Side-chain changes in an antibody Fv designed against an antibiotic biosynthesis monooxygenase

An arginine at the very end of the target chain marked this site, which also took in a leucine-rich helical surface, a strand and a cluster of basic residues. The target was an antibiotic biosynthesis monooxygenase from Enterobacterales, possibly a single domain of it, and the binder was an antibody Fv. All structures and binding effects described here were predicted by computation, and none was measured experimentally.

Target sequence: MIAVIFEVKIKPGKQARYLSLAADLKALLMDVEGFISIERFQSLSTEGKLLSLSWWETEEAFYNGR

Starting design: VH: QVQLQESGPGLVKPSETLSLTCTVSGGSISSLFYLWGWIRQPPGKGLEWIGSIFFGGSTIYNPSLKSRVTISVDTSKNQFSLKMNSMTAADTAVYYCARQDLFRDEDGTLEPPNAIDYWGQGTLVTVSS VL: QSALTQPPSVSGAPGQRVAISCTGSSANLDAGTDIHWYQQLPRTAPKLLIYGDDDRPSGVPDRFSGSQSGTSASLVITGLQPEDEADYFCQSLIYGDLGNVFGTGTKVTVL

Here is the predicted structure of the unmutated complex.
Amino acid sequence: MIAVIFEVKIKPGKQARYLSLAADLKALLMDVEGFISIERFQSLSTEGKLLSLSWWETEEAFYNGR
Amino acid sequence: QVQLQESGPGLVKPSETLSLTCTVSGGSISSLFYLWGWIRQPPGKGLEWIGSIFFGGSTIYNPSLKSRVTISVDTSKNQFSLKMNSMTAADTAVYYCARQDLFRDEDGTLEPPNAIDYWGQGTLVTVSS
Amino acid sequence: QSALTQPPSVSGAPGQRVAISCTGSSANLDAGTDIHWYQQLPRTAPKLLIYGDDDRPSGVPDRFSGSQSGTSASLVITGLQPEDEADYFCQSLIYGDLGNVFGTGTKVTVL
């Protein structure tokens, strides 16, 4: 089981739209073999910065979808 | 560089089914970062999105066309396909396949999902007896 | 599903400024919505011109710029050139699903 982390930079005023789209993406990911979960966290110090944390069964499962 | 190429018949009889295939080269269709779509343009008119597919098989369709459209993916051939039933003269159009960029990765930073960054050359489909 | 509204045509002389509006309802265009623009030269496929309201892909001249305010977006061409004569389309995603909406299209004529 591995963790994959991305920083996500969002333009001012666009966060609500991004989070709605990210929920749609999560639904697509549920059908990908080896995907476990994804969650997003907001930076407390930097406006417009989010962190995407996803969990995968193997590194190969994530790499093959990249 | 990624390239998309449509293939299929240029002529379809009324009431019959259109079948088109898009072949992706220079990149993998099996990508977490992209949707693969079909868009059409009647001669001299605007663009109409038909539907999109994610490589895992999930589809999103234009509600006005949904009842007669099926999009499928074959990851082993790096291809996705369009089937449209009950064709009429109103369906005469140039059909494009396209890649939609869900995420843009900039050195480990993702930009918001968005635009259609690659289009095929398009194929004219004429519906005529 | 509603198309985004664009003027059917705009025109200008070489070197002039033209602007193309893209207007939607609050259901398909608001301040949080990203608007993309495509250029379609005669008898060719569309090409991405502006994404995320105001970002230019590599190779697109800086005389092309985009902006968004409320339920309206705009593509501006400054220093208009003969090769800019083409059709221009805006596009957005439908809020809450991954569906696409295109604008009605604008023909730019260089006089």

Binder residues are labelled HC (heavy chain) or LC (light chain), and unlabelled residues belong to the target. Numbering is sequential along each chain.

Step 1 combined HC F54->V, whose ring lay against L28 and V32, with LC L98->Y, whose leucine touched L21, D24 and L28. Predicted binding was much weaker, and the starting design remained the running best. No reliable pose emerged, so contacts could not explain the loss.

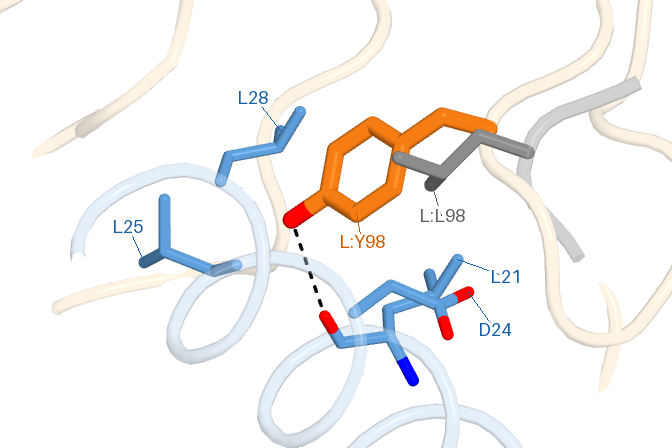
LC L98->Y is shown near L21, D24, L25 and L28, with the old side chain gray, the new one orange and target residues blue. Here and below, any dashes link polar atoms that lie close in one sampled model; a bond that most other predictions lack is treated as absent in the text.

Step 2 made HC L32->I in CDR-H1 and HC T109->V in CDR-H3. The leucine had touched V32, W56, F62 and G65, and the threonine E7 and K9. The pair was computed to be favorable and became the running best. HC I32 traded V32 and F62 for L29 while keeping its backbone hydrogen bond to G65, and HC V109 retained E7. Isoleucine's branching may have suited this hydrophobic patch, although neither change was tested alone.

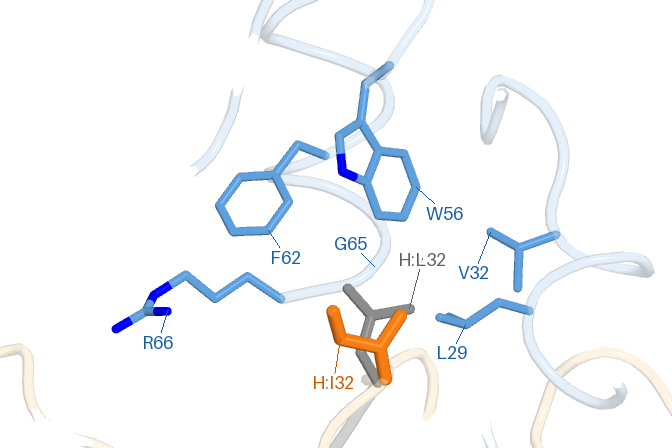
HC L32->I is shown among L29, V32, W56, F62 and G65.

Step 3 introduced HC S31->N, where serine grazed G65 and R66, and HC N114->D, where asparagine grazed L21. The changes were predicted to strengthen binding and were carried forward. HC N31 stayed peripheral, whereas HC D114 formed a salt bridge with R17, which lost its hydrogen bond to LC L93. The new charge pair was a plausible source of the gain.

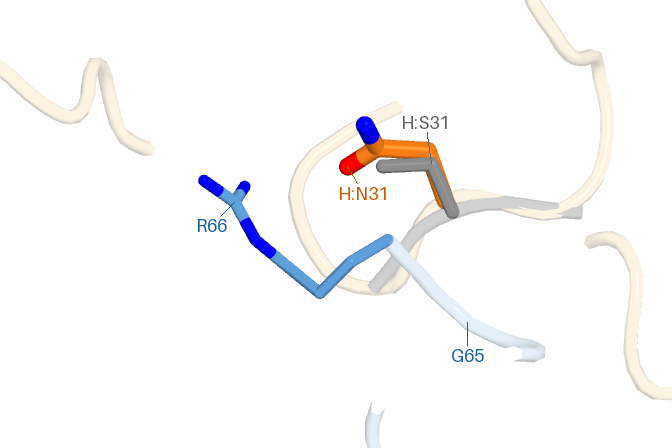
HC S31->N is shown beside G65 and R66.

Step 4 tried HC F103->I, replacing a ring set against Y18, L21 and L25, and HC D114->P, replacing the acidic partner of R17. Predicted binding was weaker, and neither was kept. Neither new residue held a steady contact, suggesting that lost helix packing and lost charge pairing could both have mattered.

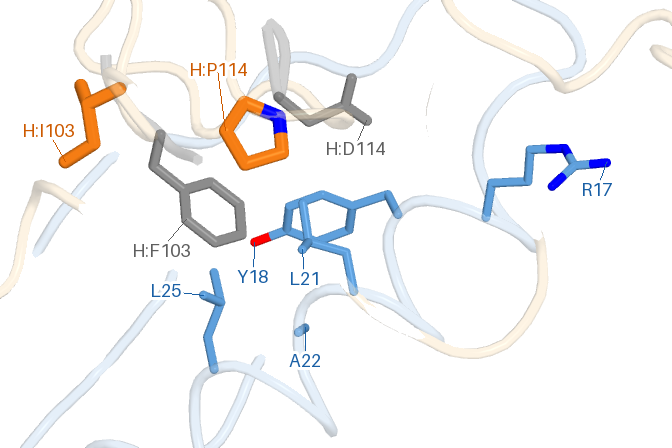
HC F103->I and HC D114->P are shown with R17, Y18, L21 and L25.

Step 5 paired HC D105->I with LC D97->R. The former aspartate touched F6 and formed a salt bridge with R66, while the latter only brushed D24. The pair was computed to be unfavorable and was dropped. HC I105 rested on F6 and V8, and LC R97 found no stable partner. Hydrophobic contact apparently did not make up for the salt bridge.

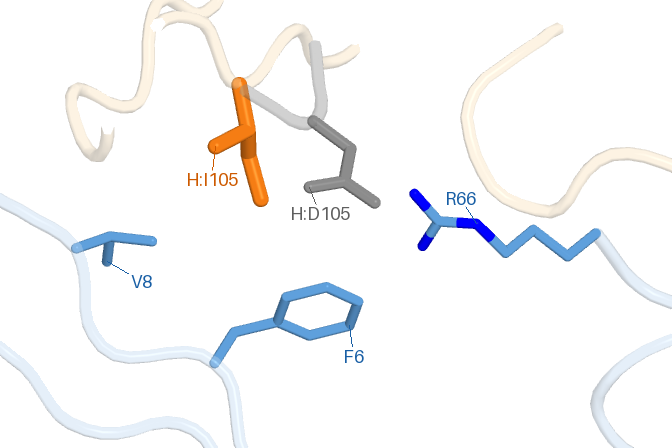
HC D105->I is shown with F6, V8 and R66.

Step 6 made HC F54->I and HC F55->L in CDR-H2, whose two rings together covered L28, V32 and G65. This was predicted to diminish binding sharply, and the running best stood. HC I54 retained only L28, and HC L55 skimmed V32 and N64. The smaller side chains probably left V32 poorly covered.

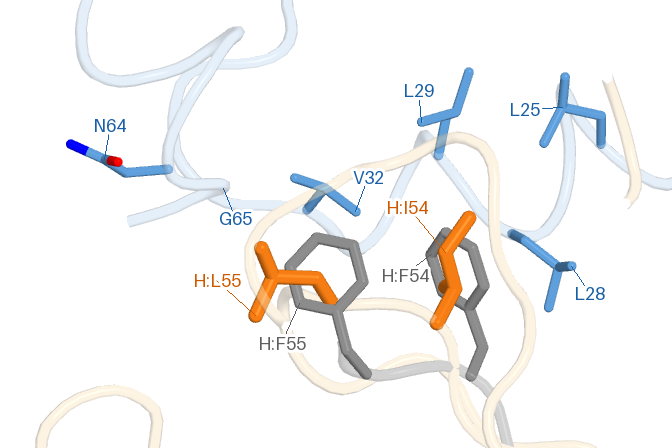
HC F54->I and HC F55->L are shown near L28, V32, N64 and G65.

Step 7 combined HC F54->I, again at L28 and V32, with HC L110->F, whose leucine touched F6 and V8 and bonded backbone to backbone with E7. Predicted binding was far weaker, and both were discarded. HC I54 exchanged V32 for L29, and HC F110 kept only V8. The bulkier ring may have disturbed the loop's pairing with the target strand.

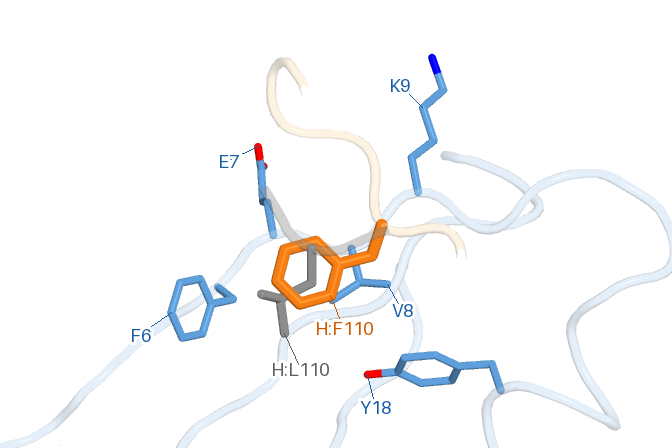
HC L110->F is shown with F6, E7, V8, K9 and Y18.

Step 8 enlarged two residues through HC I32->Y, at L29, W56 and G65, and HC F54->W, at L28 and V32. The changes were predicted to weaken binding and were not retained. Both rings reached more of the target, and the tyrosine hydrogen-bonded to the backbone of A61 and F62. However, HC F55 lost V32 and HC S58 lost D31, so the extra bulk may have displaced useful neighbors.

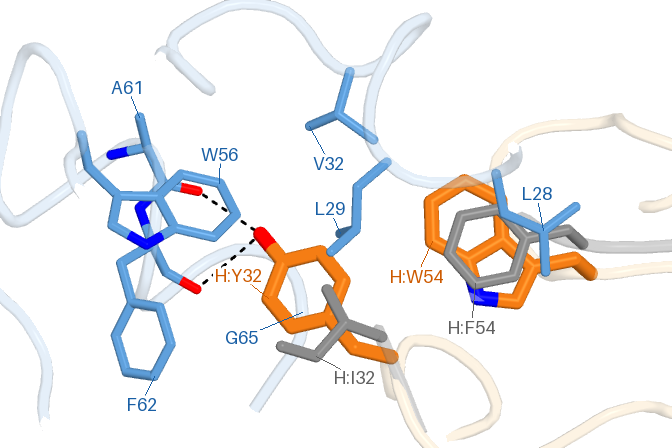
HC I32->Y and HC F54->W are shown among L28, L29, V32, W56, A61 and F62.

Step 9 joined HC F33->Y, whose phenylalanine contacted F6, L25 and R66, to HC D105->I, at F6 and R66. The result was computed to be strongly unfavorable and was set aside. Both new residues made only glancing contacts, neither with R66, so loosened packing around F6 and R66 was a likely cause.

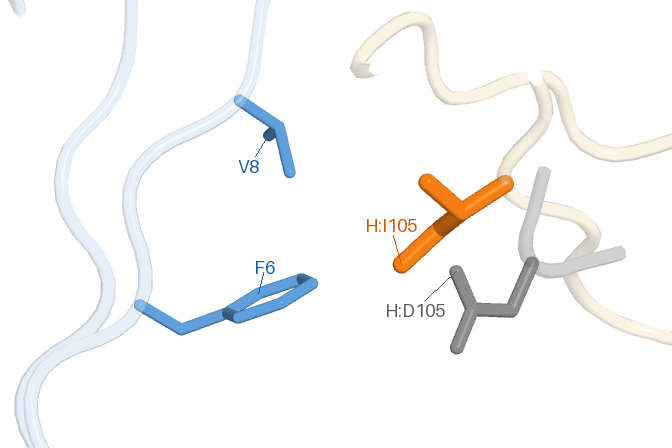
HC D105->I is shown near F6 and V8, with the old binder laid onto the new pose.

Step 10 made the reversion HC N31->S, at the fringe of G65 and R66, and HC L110->A, trimming the leucine on F6 and V8. Predicted binding was much weaker, leaving the running best in place. HC S31 remained peripheral, while HC A110 lost F6 and its backbone bond moved from E7 to K9. Alanine was probably too small to seat the loop as leucine had.

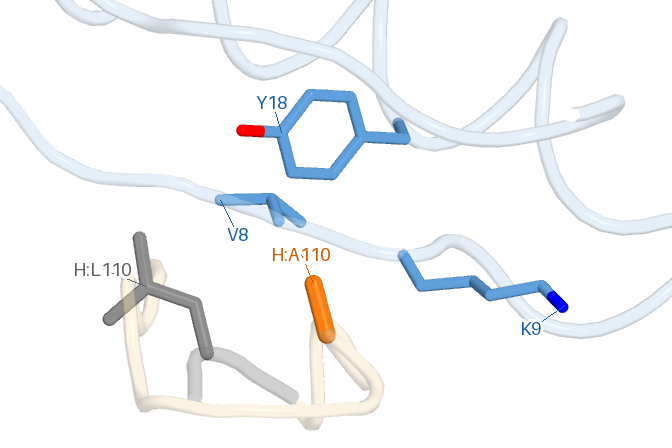
HC L110->A is shown with V8, K9 and Y18, with the old binder laid onto the new pose.

Step 11 introduced HC P113->V, where proline had no lasting contact, and LC D97->R, where aspartate brushed D24. Together they were predicted to boost binding, giving a new running best. The backbone of HC V113 hydrogen-bonded to R17, LC R97 still only brushed D24, and LC D54 lost its salt bridge with K11. Removing proline may have freed the backbone to meet R17. Because LC R97 was tolerated here, HC D105->I became the likelier liability in step 5.

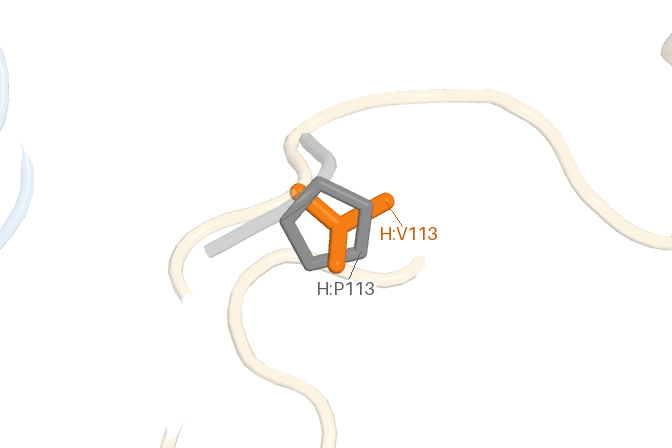
HC P113->V is shown with no target residue near enough to be drawn.

Step 12 tested HC S28->D, which lay loosely by R66, and HC L102->W, whose leucine lightly touched L21 and L28. The pair was predicted to weaken binding greatly and was dropped. HC D28 stayed marginal and HC W102 pressed against D24, L25 and L28, but HC F33 lost L25 and LC G96 lost its hydrogen bond to D24. The indole may have crowded an already occupied surface.

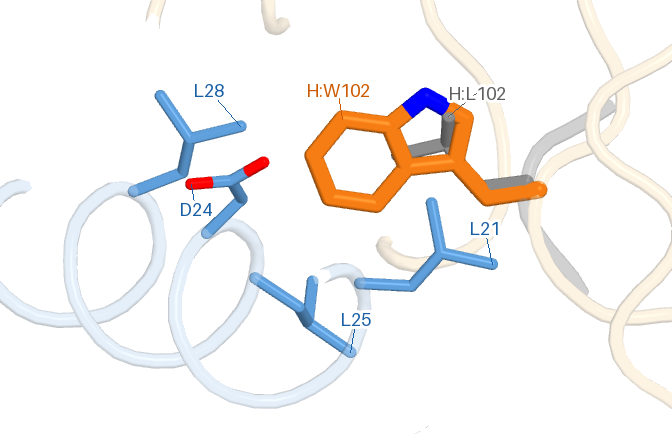
HC L102->W is shown with L21, D24, L25 and L28.

Step 13 made HC F103->W, at Y18, L21, A22 and L25, and HC G108->E, whose backbone bonded to that of E7. Predicted binding was weaker, and neither was kept. Both positions retained their partners, so their own contacts did not explain the result, although HC F33 lost L25 and HC D105 lost F6.

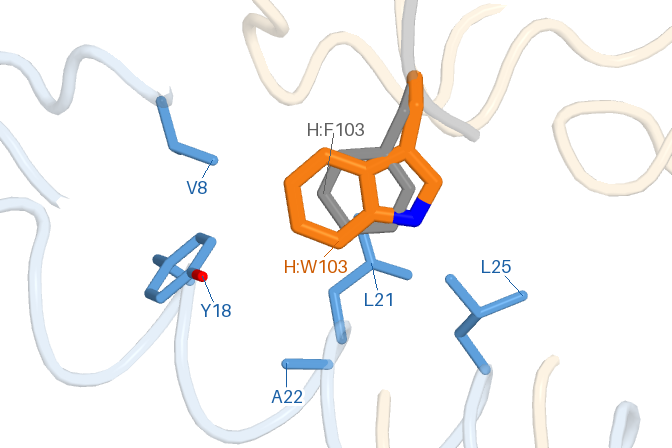
HC F103->W is shown against Y18, L21, A22 and L25.

Step 14 combined HC S30->R, whose backbone bonded to R66, with HC V109->R, whose valine touched E7. Predicted binding was essentially unchanged, and the running best stood. HC R30 reached A61, Y63 and G65, but HC I32 lost W56 and G65, and HC R109 only grazed E7 and K9. Gains and losses seemed to cancel.

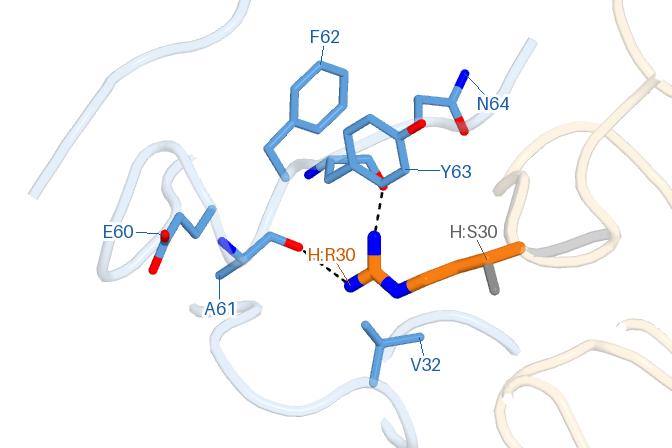
HC S30->R is shown near A61, F62, Y63 and N64.

Step 15 tried HC F33->Y, at F6, L25 and R66, with HC S58->Y, whose serine hydrogen-bonded to D31. The combination was computed to be highly unfavorable and was discarded. HC Y33 kept only L25, and HC Y58 gave up D31 for L28. As in step 9, HC Y33 lost R66, suggesting that its added hydroxyl fitted poorly.

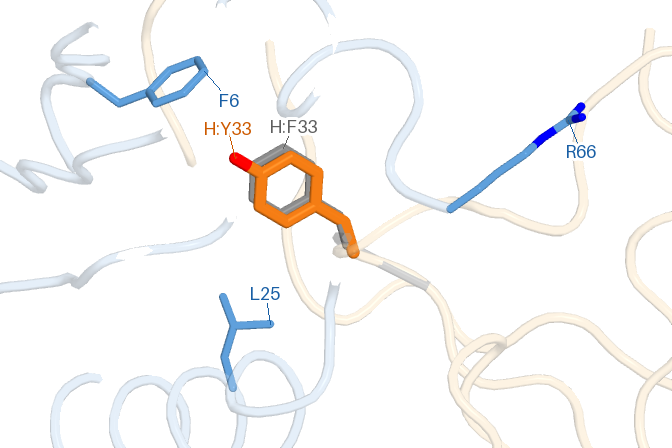
HC F33->Y is shown with F6, L25 and R66.

Step 16 paired HC D105->I, at F6 and R66, with LC D55->E, whose aspartate formed a salt bridge with K11. This was predicted to diminish binding and was not carried forward. LC E55 preserved its bridge, whereas HC I105 merely skimmed F6 and V8, again pointing to the lost charge pair with R66.

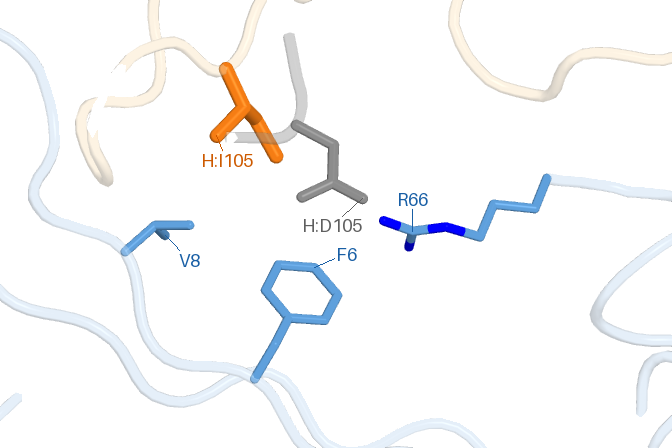
HC D105->I is shown beside F6, V8 and R66.

Step 17 lengthened two acids through LC D34->E, which had paired with K14 and R17, and LC D55->E, which had paired with K11. Predicted binding was about the same, and neither was adopted. LC E34 formed salt bridges with K11 and R17 while still touching K14, and LC E55 kept K11. These flexible basic side chains apparently accommodated either acid length.

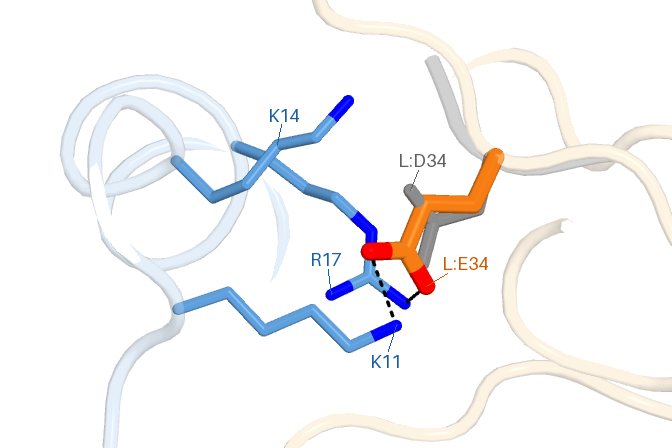
LC D34->E is shown with K11, K14 and R17.

The overall best design came from step 11, and its predicted binding was much stronger than that of the start, with a confidently modelled interface. It carried HC S31->N, HC L32->I, HC T109->V, HC P113->V, HC N114->D and LC D97->R.

Final design: VH: QVQLQESGPGLVKPSETLSLTCTVSGGSISNIFYLWGWIRQPPGKGLEWIGSIFFGGSTIYNPSLKSRVTISVDTSKNQFSLKMNSMTAADTAVYYCARQDLFRDEDGVLEPVDAIDYWGQGTLVTVSS VL: QSALTQPPSVSGAPGQRVAISCTGSSANLDAGTDIHWYQQLPRTAPKLLIYGDDDRPSGVPDRFSGSQSGTSASLVITGLQPEDEADYFCQSLIYGRLGNVFGTGTKVTVL

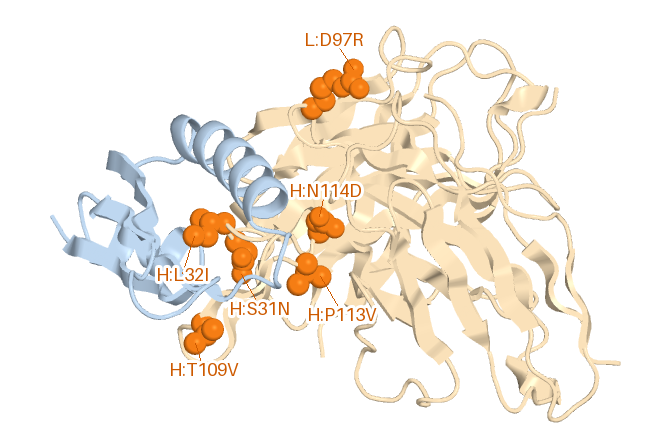
The final complex is shown with the target pale blue, the binder pale orange and side chains differing from the start as orange spheres.

Taken together, the predictions favored closely sized hydrophobic residues over the target's nonpolar surface: phenylalanine at HC 33, HC 54, HC 55 and HC 103, isoleucine at HC 32 and leucine at LC 98. Along the strand they favored HC L110 on F6 and V8, with backbone pairing to E7 and K9. The basic residues were best met by acids, with HC D105 at R66, HC D114 at R17, and either aspartate or glutamate at LC 34 and LC 55, helped by the backbone of HC V113 at R17.

The predictions disfavored designs that shrank or enlarged HC F54, HC F103 or HC L110, put tyrosine at HC 32, HC 33 or HC 58, put tryptophan at HC 102, or removed the acid at HC 105 or HC 114. Because changes always came in pairs, these single-position preferences remained inferences. Larger rings often made more contacts of their own while their neighbors lost some, and the predictions favored fit and charge pairing over added bulk.